# Designing a minibinder against the FMN reductase NtaB

The target is NtaB, an NADH-dependent FMN reductase. Its binding site spans an N-terminal helix, several strands, and a stretch of short helices and loops.

Target sequence: MDSLEAFLKAWGSYPTGVSVVTSIEPDGSVHGMAANGINSVSLDPLLVLVCVGHNRNSYPLIKEAGRFAINILSQEQQAIASYYAGPAEARNADFDVAFTYTDSGAAFIDGSIASMDCRTVNEHVEGDHTVFIGAVERIDVNDGEALAYSQGKFGRVVMDDA

Starting binder, 93 residues: MSEEEKFFEKSLEKLREILEELGLTAEEFKEEYEKIKRYNLNGTSVDEEEEKKAAEIFKLMYKYFKENEYKDVKFSKEEFYLLMEAMIEELAR

Predicted structure:
């Protein structure tokens, strides 16, 4: 197993939620990127990070806009996850993701268990990715169970007996 | 057998036909689809030719779904992506 393959399999063993990072295109339409390269960075101020590969269409959009939104998906949103995580050229206009727009113009995916509207405050080029640091300007938290990703598959979190 | 079950079985046959025409086994396509998801979720992409090949299969299946959509068997666009995941898993079993 080569190093890249081993690296990706190692990360596949680390269960995560599933997010879609949304950006606004120049024509006003919403672009989405399924992503697990997100994390909390700071509690004062509220900062997050998103890791975006330079070969992704979201990269120039986030860089030029200076903003992005993070949408943490619920178990009911596996179709949205599959849409954004699947082959990019298979996406088509017939798949309607419903959005609510913030005062900054960011698009929150309706039904997400959490969404955050972020203003880029720093960026760090790291190899073939850029780490964007975002100041969180709006947070919506909603009822729902998180969609999980582990071992290459979407799933759900099952809690031990309570 | 329900109409949904009949449609699923016919769709499996269609996917098998498409894969055969493209010289792919069901296992090879499942592995490629999982690789695409893994790369995309890690903020990167597989190369353009890999993506285009997988996308063509998705587009051909979507066309099949639209051409065979019946009033009693209606599939939303969301259901297409869920069914593709299910079909890929089932065919490679």
């Amino acid at each position: 197993m080569d190093s890249l393959e081993a690296f990706l399999k190692a990360w596949g063993s680390y269960p995560t939620g599933v997010s879609v990072v949304t950006s606004i295109e120049p024509d006003g339409s919403v672009h989405g990127m399924a992503a697990n390269g997100i994390n909390s960075v700071s509690l004062d101020p509220l900062l997050v990070l998103v890791c975006v590969g330079h070969n992704r269409n979201s990269y120039p959009l986030i860089k030029e806009a200076g903003r992005f939104a993070i949408n943490i998906l619920s178990q009911e949103q596996q179709a949205i996850a599959s849409y954004y995580a699947g082959p990019a050229e298979a996406r088509n206009a017939d798949f309607d993701v419903a959005f609510t727009y913030t005062d900054s113009g960011a698009a929150f995916i309706d039904g997400s268990i959490a969404s955050m509207d972020c203003r880029t405050v720093n960026e760090h080029v790291e190899g073939d990715h850029t780490v964007f640091i975002g100041a969180v300007e709006r947070i919506d938290v909603n009822d729902g169970e998180a969609l999980a990703y582990s071992q290459g598959k979407f799933g759900r979190v099952v809690m031990d007996d309570a | 057998m329900s109409e949904e079950e009949k449609f699923f079985e016919k769709s499996l046959e269609k996917l098998r036909e498409i894969l055969e025409e493209l010289g792919l086994t069901a296992e090879e396509f499942k592995e490629e689809y999982e690789k695409i998801k893994r790369y995309n979720l890690n903020g990167t992409s597989v190369d353009e030719e890999e993506e285009k090949k997988a996308a063509e299969i998705f587009k051909l299946m979507y066309k099949y779904f639209k051409e065979n959509e019946y009033k009693d068997v209606k599939f939303s666009k969301e259901e297409f992506y869920l069914l593709m995941e299910a079909m890929i898993e089932e065919l490679a079993r």

All structures and effects on binding here are computational predictions, not measurements. Each variant is compared with the current lead, initially the starting binder.

## 1. E34P

How does the binder's second helix respond to proline? E34P is predicted to diminish binding sharply. Glu34 forms a salt bridge with the target's Lys153, whereas proline only grazes target Tyr149 and Gly152. Proline also lacks the backbone NH a helix needs, so distortion may compound the lost charge.

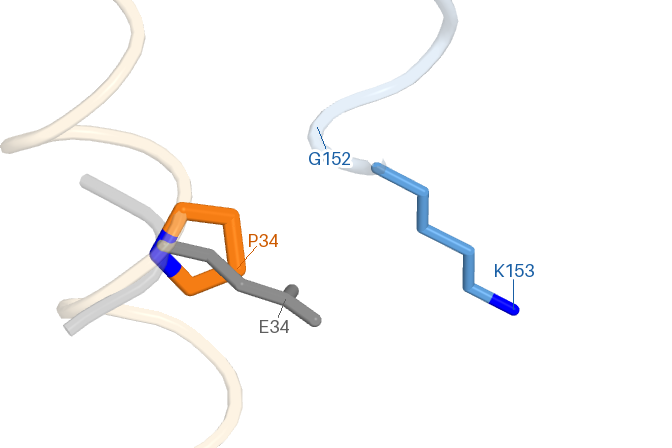
E34P near target Gly152 and Lys153, with the old side chain gray, the new one orange and target residues blue. Throughout, dashed lines are the polar contacts of just the one model drawn; the text follows the consensus of the predictions, so the two can differ.

## 2. G43V, F58R

What follows from G43V with F58R? This variant is predicted to bind far worse, with no reliable placement. Binder Gly43, in a loop, hydrogen-bonds backbone to backbone with target Gly53, while Phe58 in helix 3 rests on target Pro87 and Ala90. Valine may crowd the loop, or arginine may suit that nonpolar patch poorly.

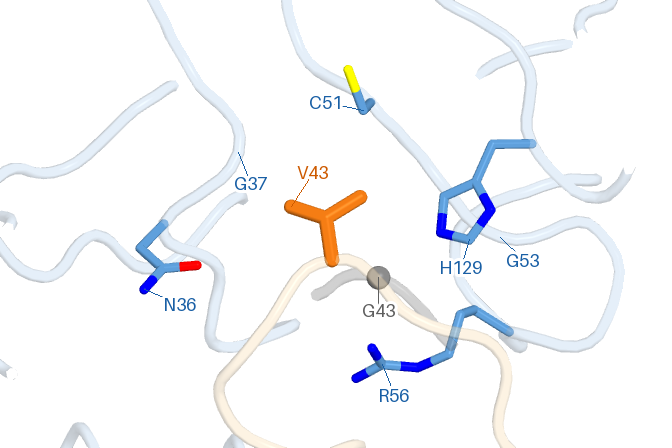
G43V near target Cys51, Gly53 and Arg56.

## 3. E51N, K52Y, K77Y, Y81D

How do E51N, K52Y, K77Y and Y81D fare together? They score far below the current lead, and docking becomes uncertain. The original residues, in helices 3 and 4, touch the target's Pro87–Ala90 stretch, Tyr83, Asp94 and Phe95. Replacing Tyr81's ring with a small charged group is one plausible cause.

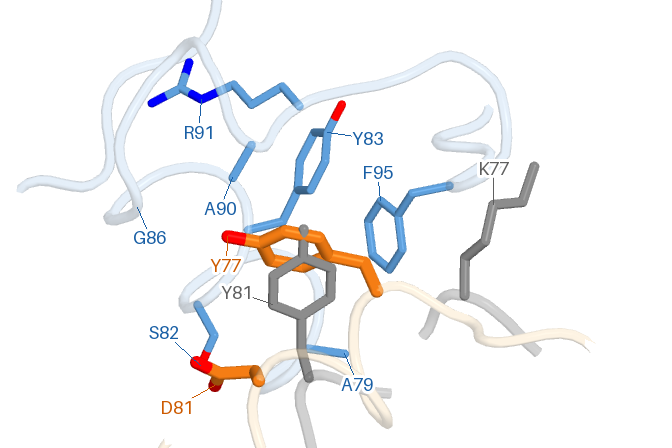
K77Y and Y81D near target Tyr83, Ala90 and Phe95.

## 4. I36F

What does I36F do in helix 2? It is expected to hurt binding. Phenylalanine meets target Gly86 and Pro87 as isoleucine does, but the binder's Tyr33, Lys37 and Asn40 each lose a contact nearby. The bulkier ring may displace its neighbours.

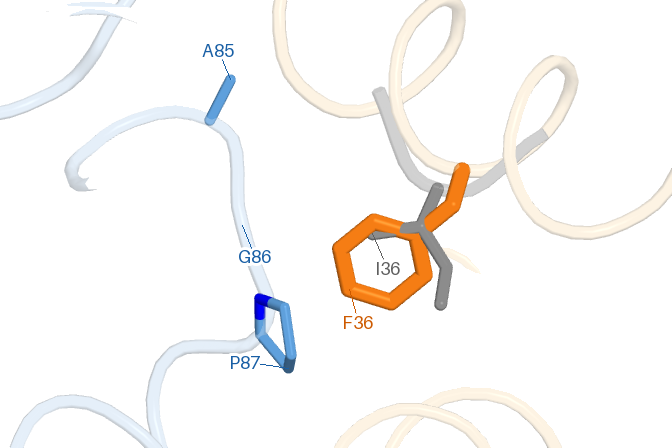
I36F beside target Ala85, Gly86 and Pro87.

## 5. I36V, K37R, T44A, E89A

What comes of I36V, K37R, T44A and E89A? The combination is expected to reduce affinity. Val36 keeps target Pro87 but loses Gly86, and Arg37 shifts from target Ala85 to Tyr149 and Phe154. Ala44 retains the backbone bond to target Arg56, while Ala89 gives up a salt bridge to target Lys153. No single cause is isolated.

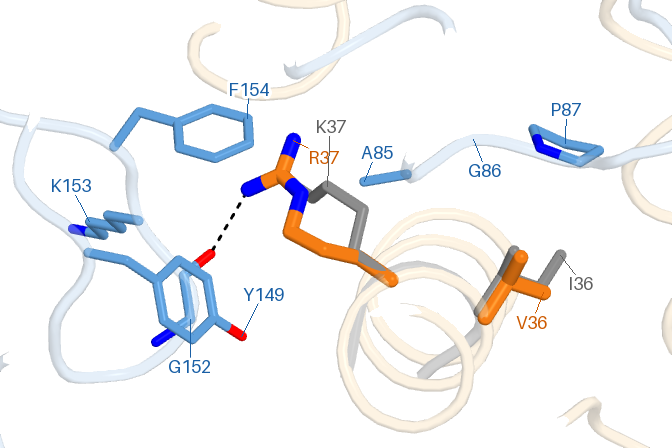
K37R and I36V near target Pro87, Tyr149 and Phe154.

## 6. E21K, N40Y, M61L, E78A

And E21K, N40Y, M61L and E78A? This variant is predicted to bind worse. Binder positions 21 and 61 make no lasting target contact, and Ala78 keeps glutamate's partners. At the end of helix 2, Tyr40 trades asparagine's hydrogen bonds to the target's Ala85 and Gly86 backbone for one to Ala88. Binder Ile36 loses its packing, so crowding is a possible explanation.

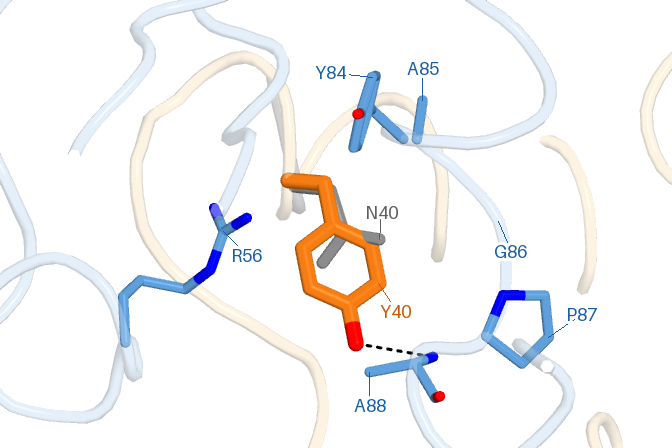
N40Y among target Arg56, Ala85, Gly86 and Ala88.

## 7. A55K, E85R

What happens when A55K and E85R add positive charge? They are expected to hurt greatly, leaving no dependable binding arrangement. Binder Ala55 sits against target Glu89 and Ala90, and binder Glu85 hydrogen-bonds to target Ser82. Lysine may not fit, or arginine may be a poor substitute for that acceptor.

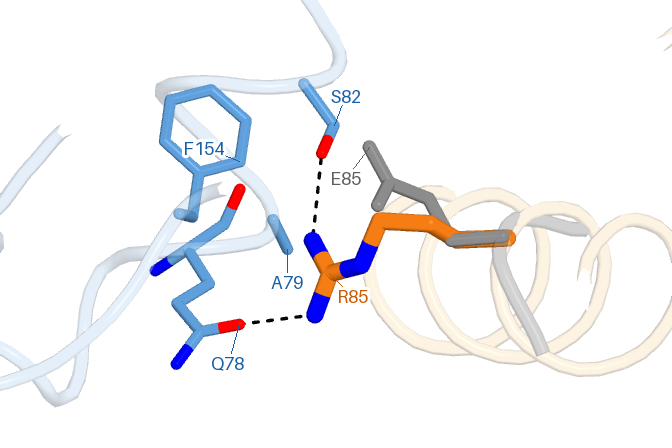
E85R near target Gln78, Ser82 and Phe154.

## 8. Y33M, G43S

How do Y33M and G43S compare? Predicted binding is about the same, so neither is kept. Binder Met33 covers target Pro87 as tyrosine does. Ser43 keeps the bond to target Gly53 and adds others to the backbone of Ala34 and Cys51, but binder Ile36 and Lys37 lose some packing. Glycine is apparently not essential here.

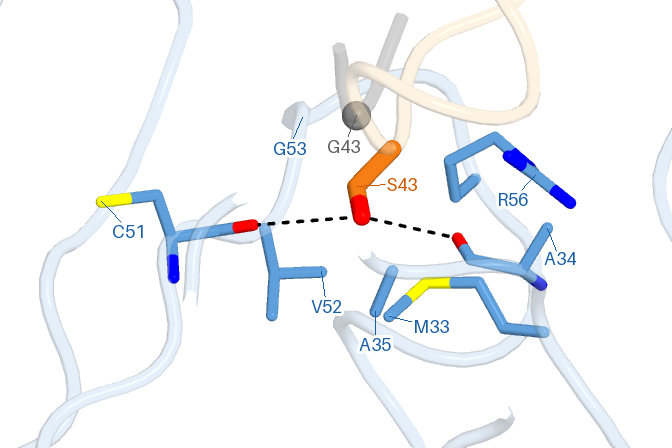
G43S near target Ala34, Cys51 and Gly53.

## 9. L82M

What is the effect of L82M in helix 4? It scores level with the current lead and is dropped. Both side chains lie against target Gln78 and Ala79, suggesting that either midsized nonpolar residue serves.

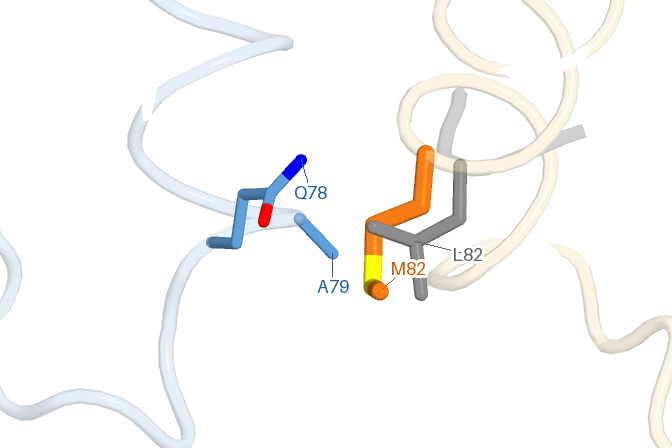
L82M beside target Gln78 and Ala79.

## 10. Y39M, K59H, Y81W, E89Q

Where do Y39M, K59H, Y81W and E89Q lead? Expected affinity hardly moves, and the current lead stays. Met39 largely lets go of target Leu8, while His59 gains a bond to target Glu89's backbone. Trp81 preserves packing on target Tyr83 and Phe95, and Gln89 touches target Lys153 without a salt bridge. Gains and losses may cancel.

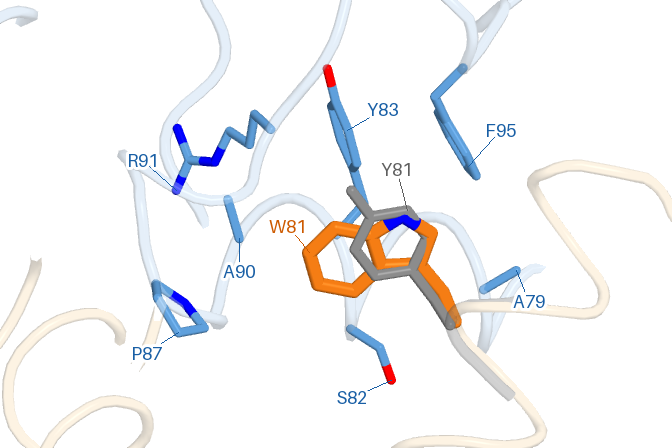
Y81W among target Ser82, Tyr83, Ala90 and Phe95.

## 11. E51Q, Y81D

What about E51Q with Y81D? The pair is predicted to diminish binding severely, yielding no trustworthy complex. Glutamine resembles Glu51, which lies on target Pro87 and Ala88, whereas aspartate cannot reproduce Tyr81's aromatic packing. Y81D is the likelier cause, although both variants containing it also alter position 51.

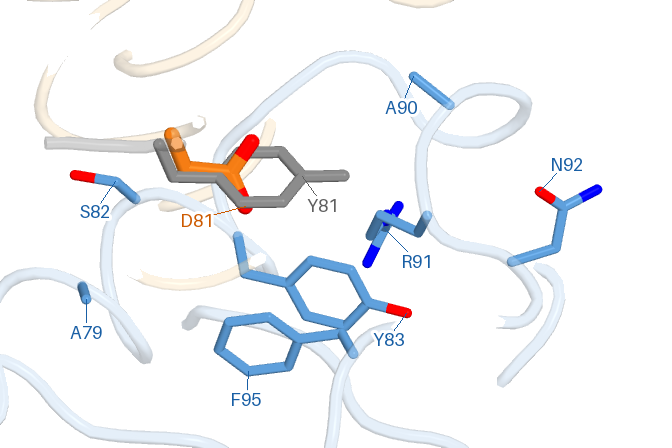
Y81D near target Tyr83, Ala90 and Phe95.

## 12. N42M

What does N42M do at the tip of helix 2? It is predicted to boost binding and becomes the current lead. Like asparagine, methionine touches target Leu8 and bonds through its backbone to target His129. The contacts reveal little, but a nonpolar side chain probably better suits the target's nearby Phe7, Leu8 and Trp11.

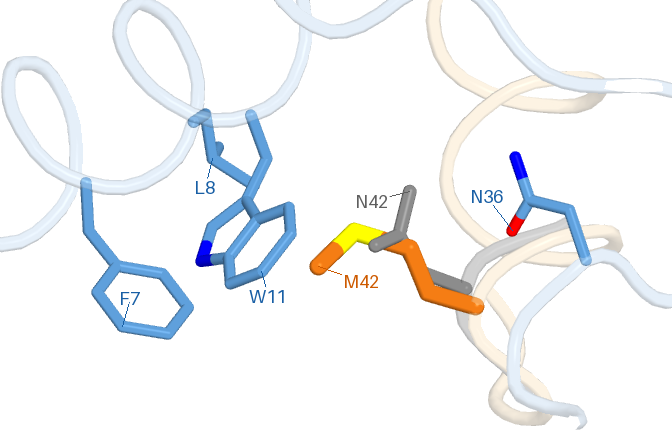
N42M near target Phe7, Leu8 and Trp11.

## 13. K77P, E78A

How do K77P and E78A affect helix 4? Together they are expected to enhance affinity, and both are carried forward. Pro77 stays on target Asp94 and Phe95, while Ala78 keeps Phe95 but loses target Ala79. Binder Tyr81 gains bonds to the target's Ala90 and Asn92 backbone. Compact, uncharged residues may let the helix settle better, and proline is often tolerated near a helix's start.

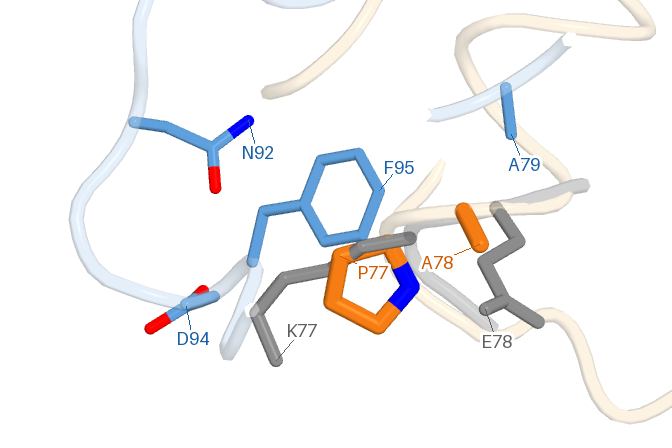
K77P and E78A near target Asp94 and Phe95.

## 14. F58I

What changes with F58I? Binding is predicted to be similar, so phenylalanine stays. Isoleucine still covers target Pro87 and Ala90, despite small losses elsewhere. This patch seems to accept nonpolar bulk without requiring a ring.

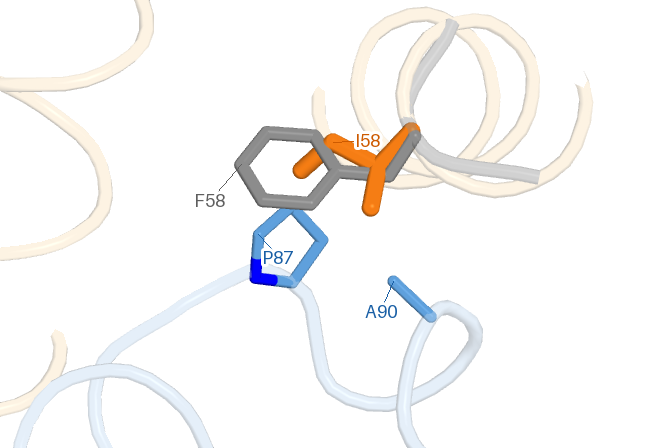
F58I against target Pro87 and Ala90.

## 15. M42F, E51D

How does M42F fare alongside E51D? The variant scores about even and is set aside. Phe42 adds packing on target Trp11 and His129 to methionine's contacts with Phe7 and Leu8. Asp51 keeps glutamate's contacts, including its closeness to the like-charged target Glu89. Extra contacts need not improve a prediction.

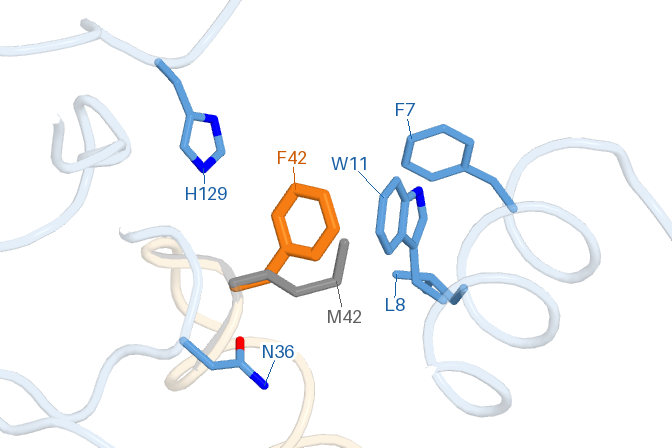
M42F among target Phe7, Leu8, Trp11 and His129.

## 16. L15M, R38Q, T44S, E85D

What results from L15M, R38Q, T44S and E85D? They are expected to help, giving a new current lead. Gln38 adds a bond to target Leu8's backbone, and Asp85 bonds to target Gln78 as well as Ser82. Ser44 keeps its backbone bond to target Arg56 but loses Asn55 and His129, while Met15 makes no lasting target contact. The new hydrogen bonds may contribute, but credit cannot be divided.

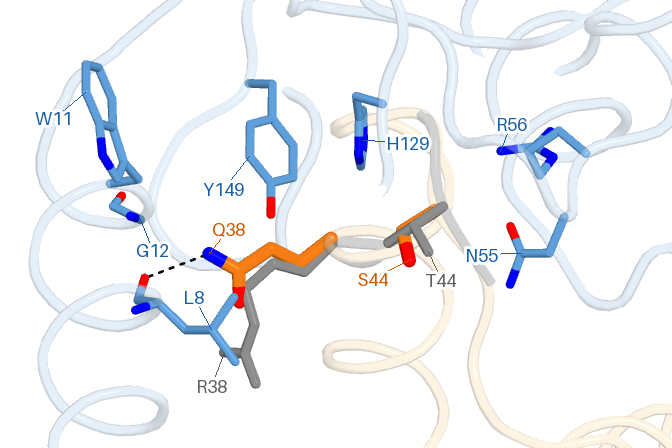
R38Q and T44S near target Leu8, Asn55 and Arg56.

## The resulting design

The best design carries L15M, R38Q, N42M, T44S, K77P, E78A and E85D. It is predicted to bind far better than the starting binder, with a confidently modelled interface.

Final sequence: MSEEEKFFEKSLEKMREILEELGLTAEEFKEEYEKIKQYNLMGSSVDEEEEKKAAEIFKLMYKYFKENEYKDVKFSPAEFYLLMDAMIEELAR

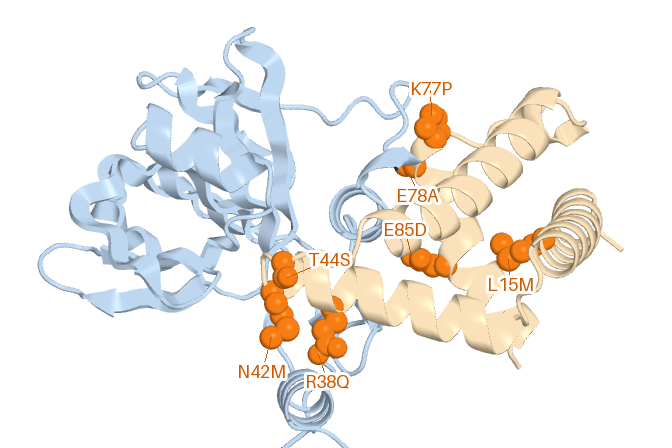
The final complex, with the target pale blue, the binder pale orange and side chains changed from the start as orange spheres.

## What this target wants

The predictions favor a large nonpolar residue, methionine or phenylalanine, at binder position 42 against target Phe7, Leu8 and Trp11. Around it, binder residues 40–44 anchor the interface through backbone hydrogen bonds, with Leu41 on target Ala34, Ala35 and Tyr149, and a small residue at 43.

The target's Gly86–Ala90 stretch is best covered by isoleucine at 36, asparagine at 40, alanine at 55 and nonpolar bulk at 58. Target Tyr83 and Phe95 favor an aromatic at 81, with compact residues at 77 and 78. Leucine or methionine serves at 82. Glutamine at 38 and aspartate at 85 supply hydrogen bonds, though their benefit is predicted only as part of a group.

The predictions argue against proline at 34 and phenylalanine at 36. Aspartate at 81, valine at 43, tyrosine at 40 and positive charge at 55, 58 or 85 are also suspect, but each appears only alongside other edits.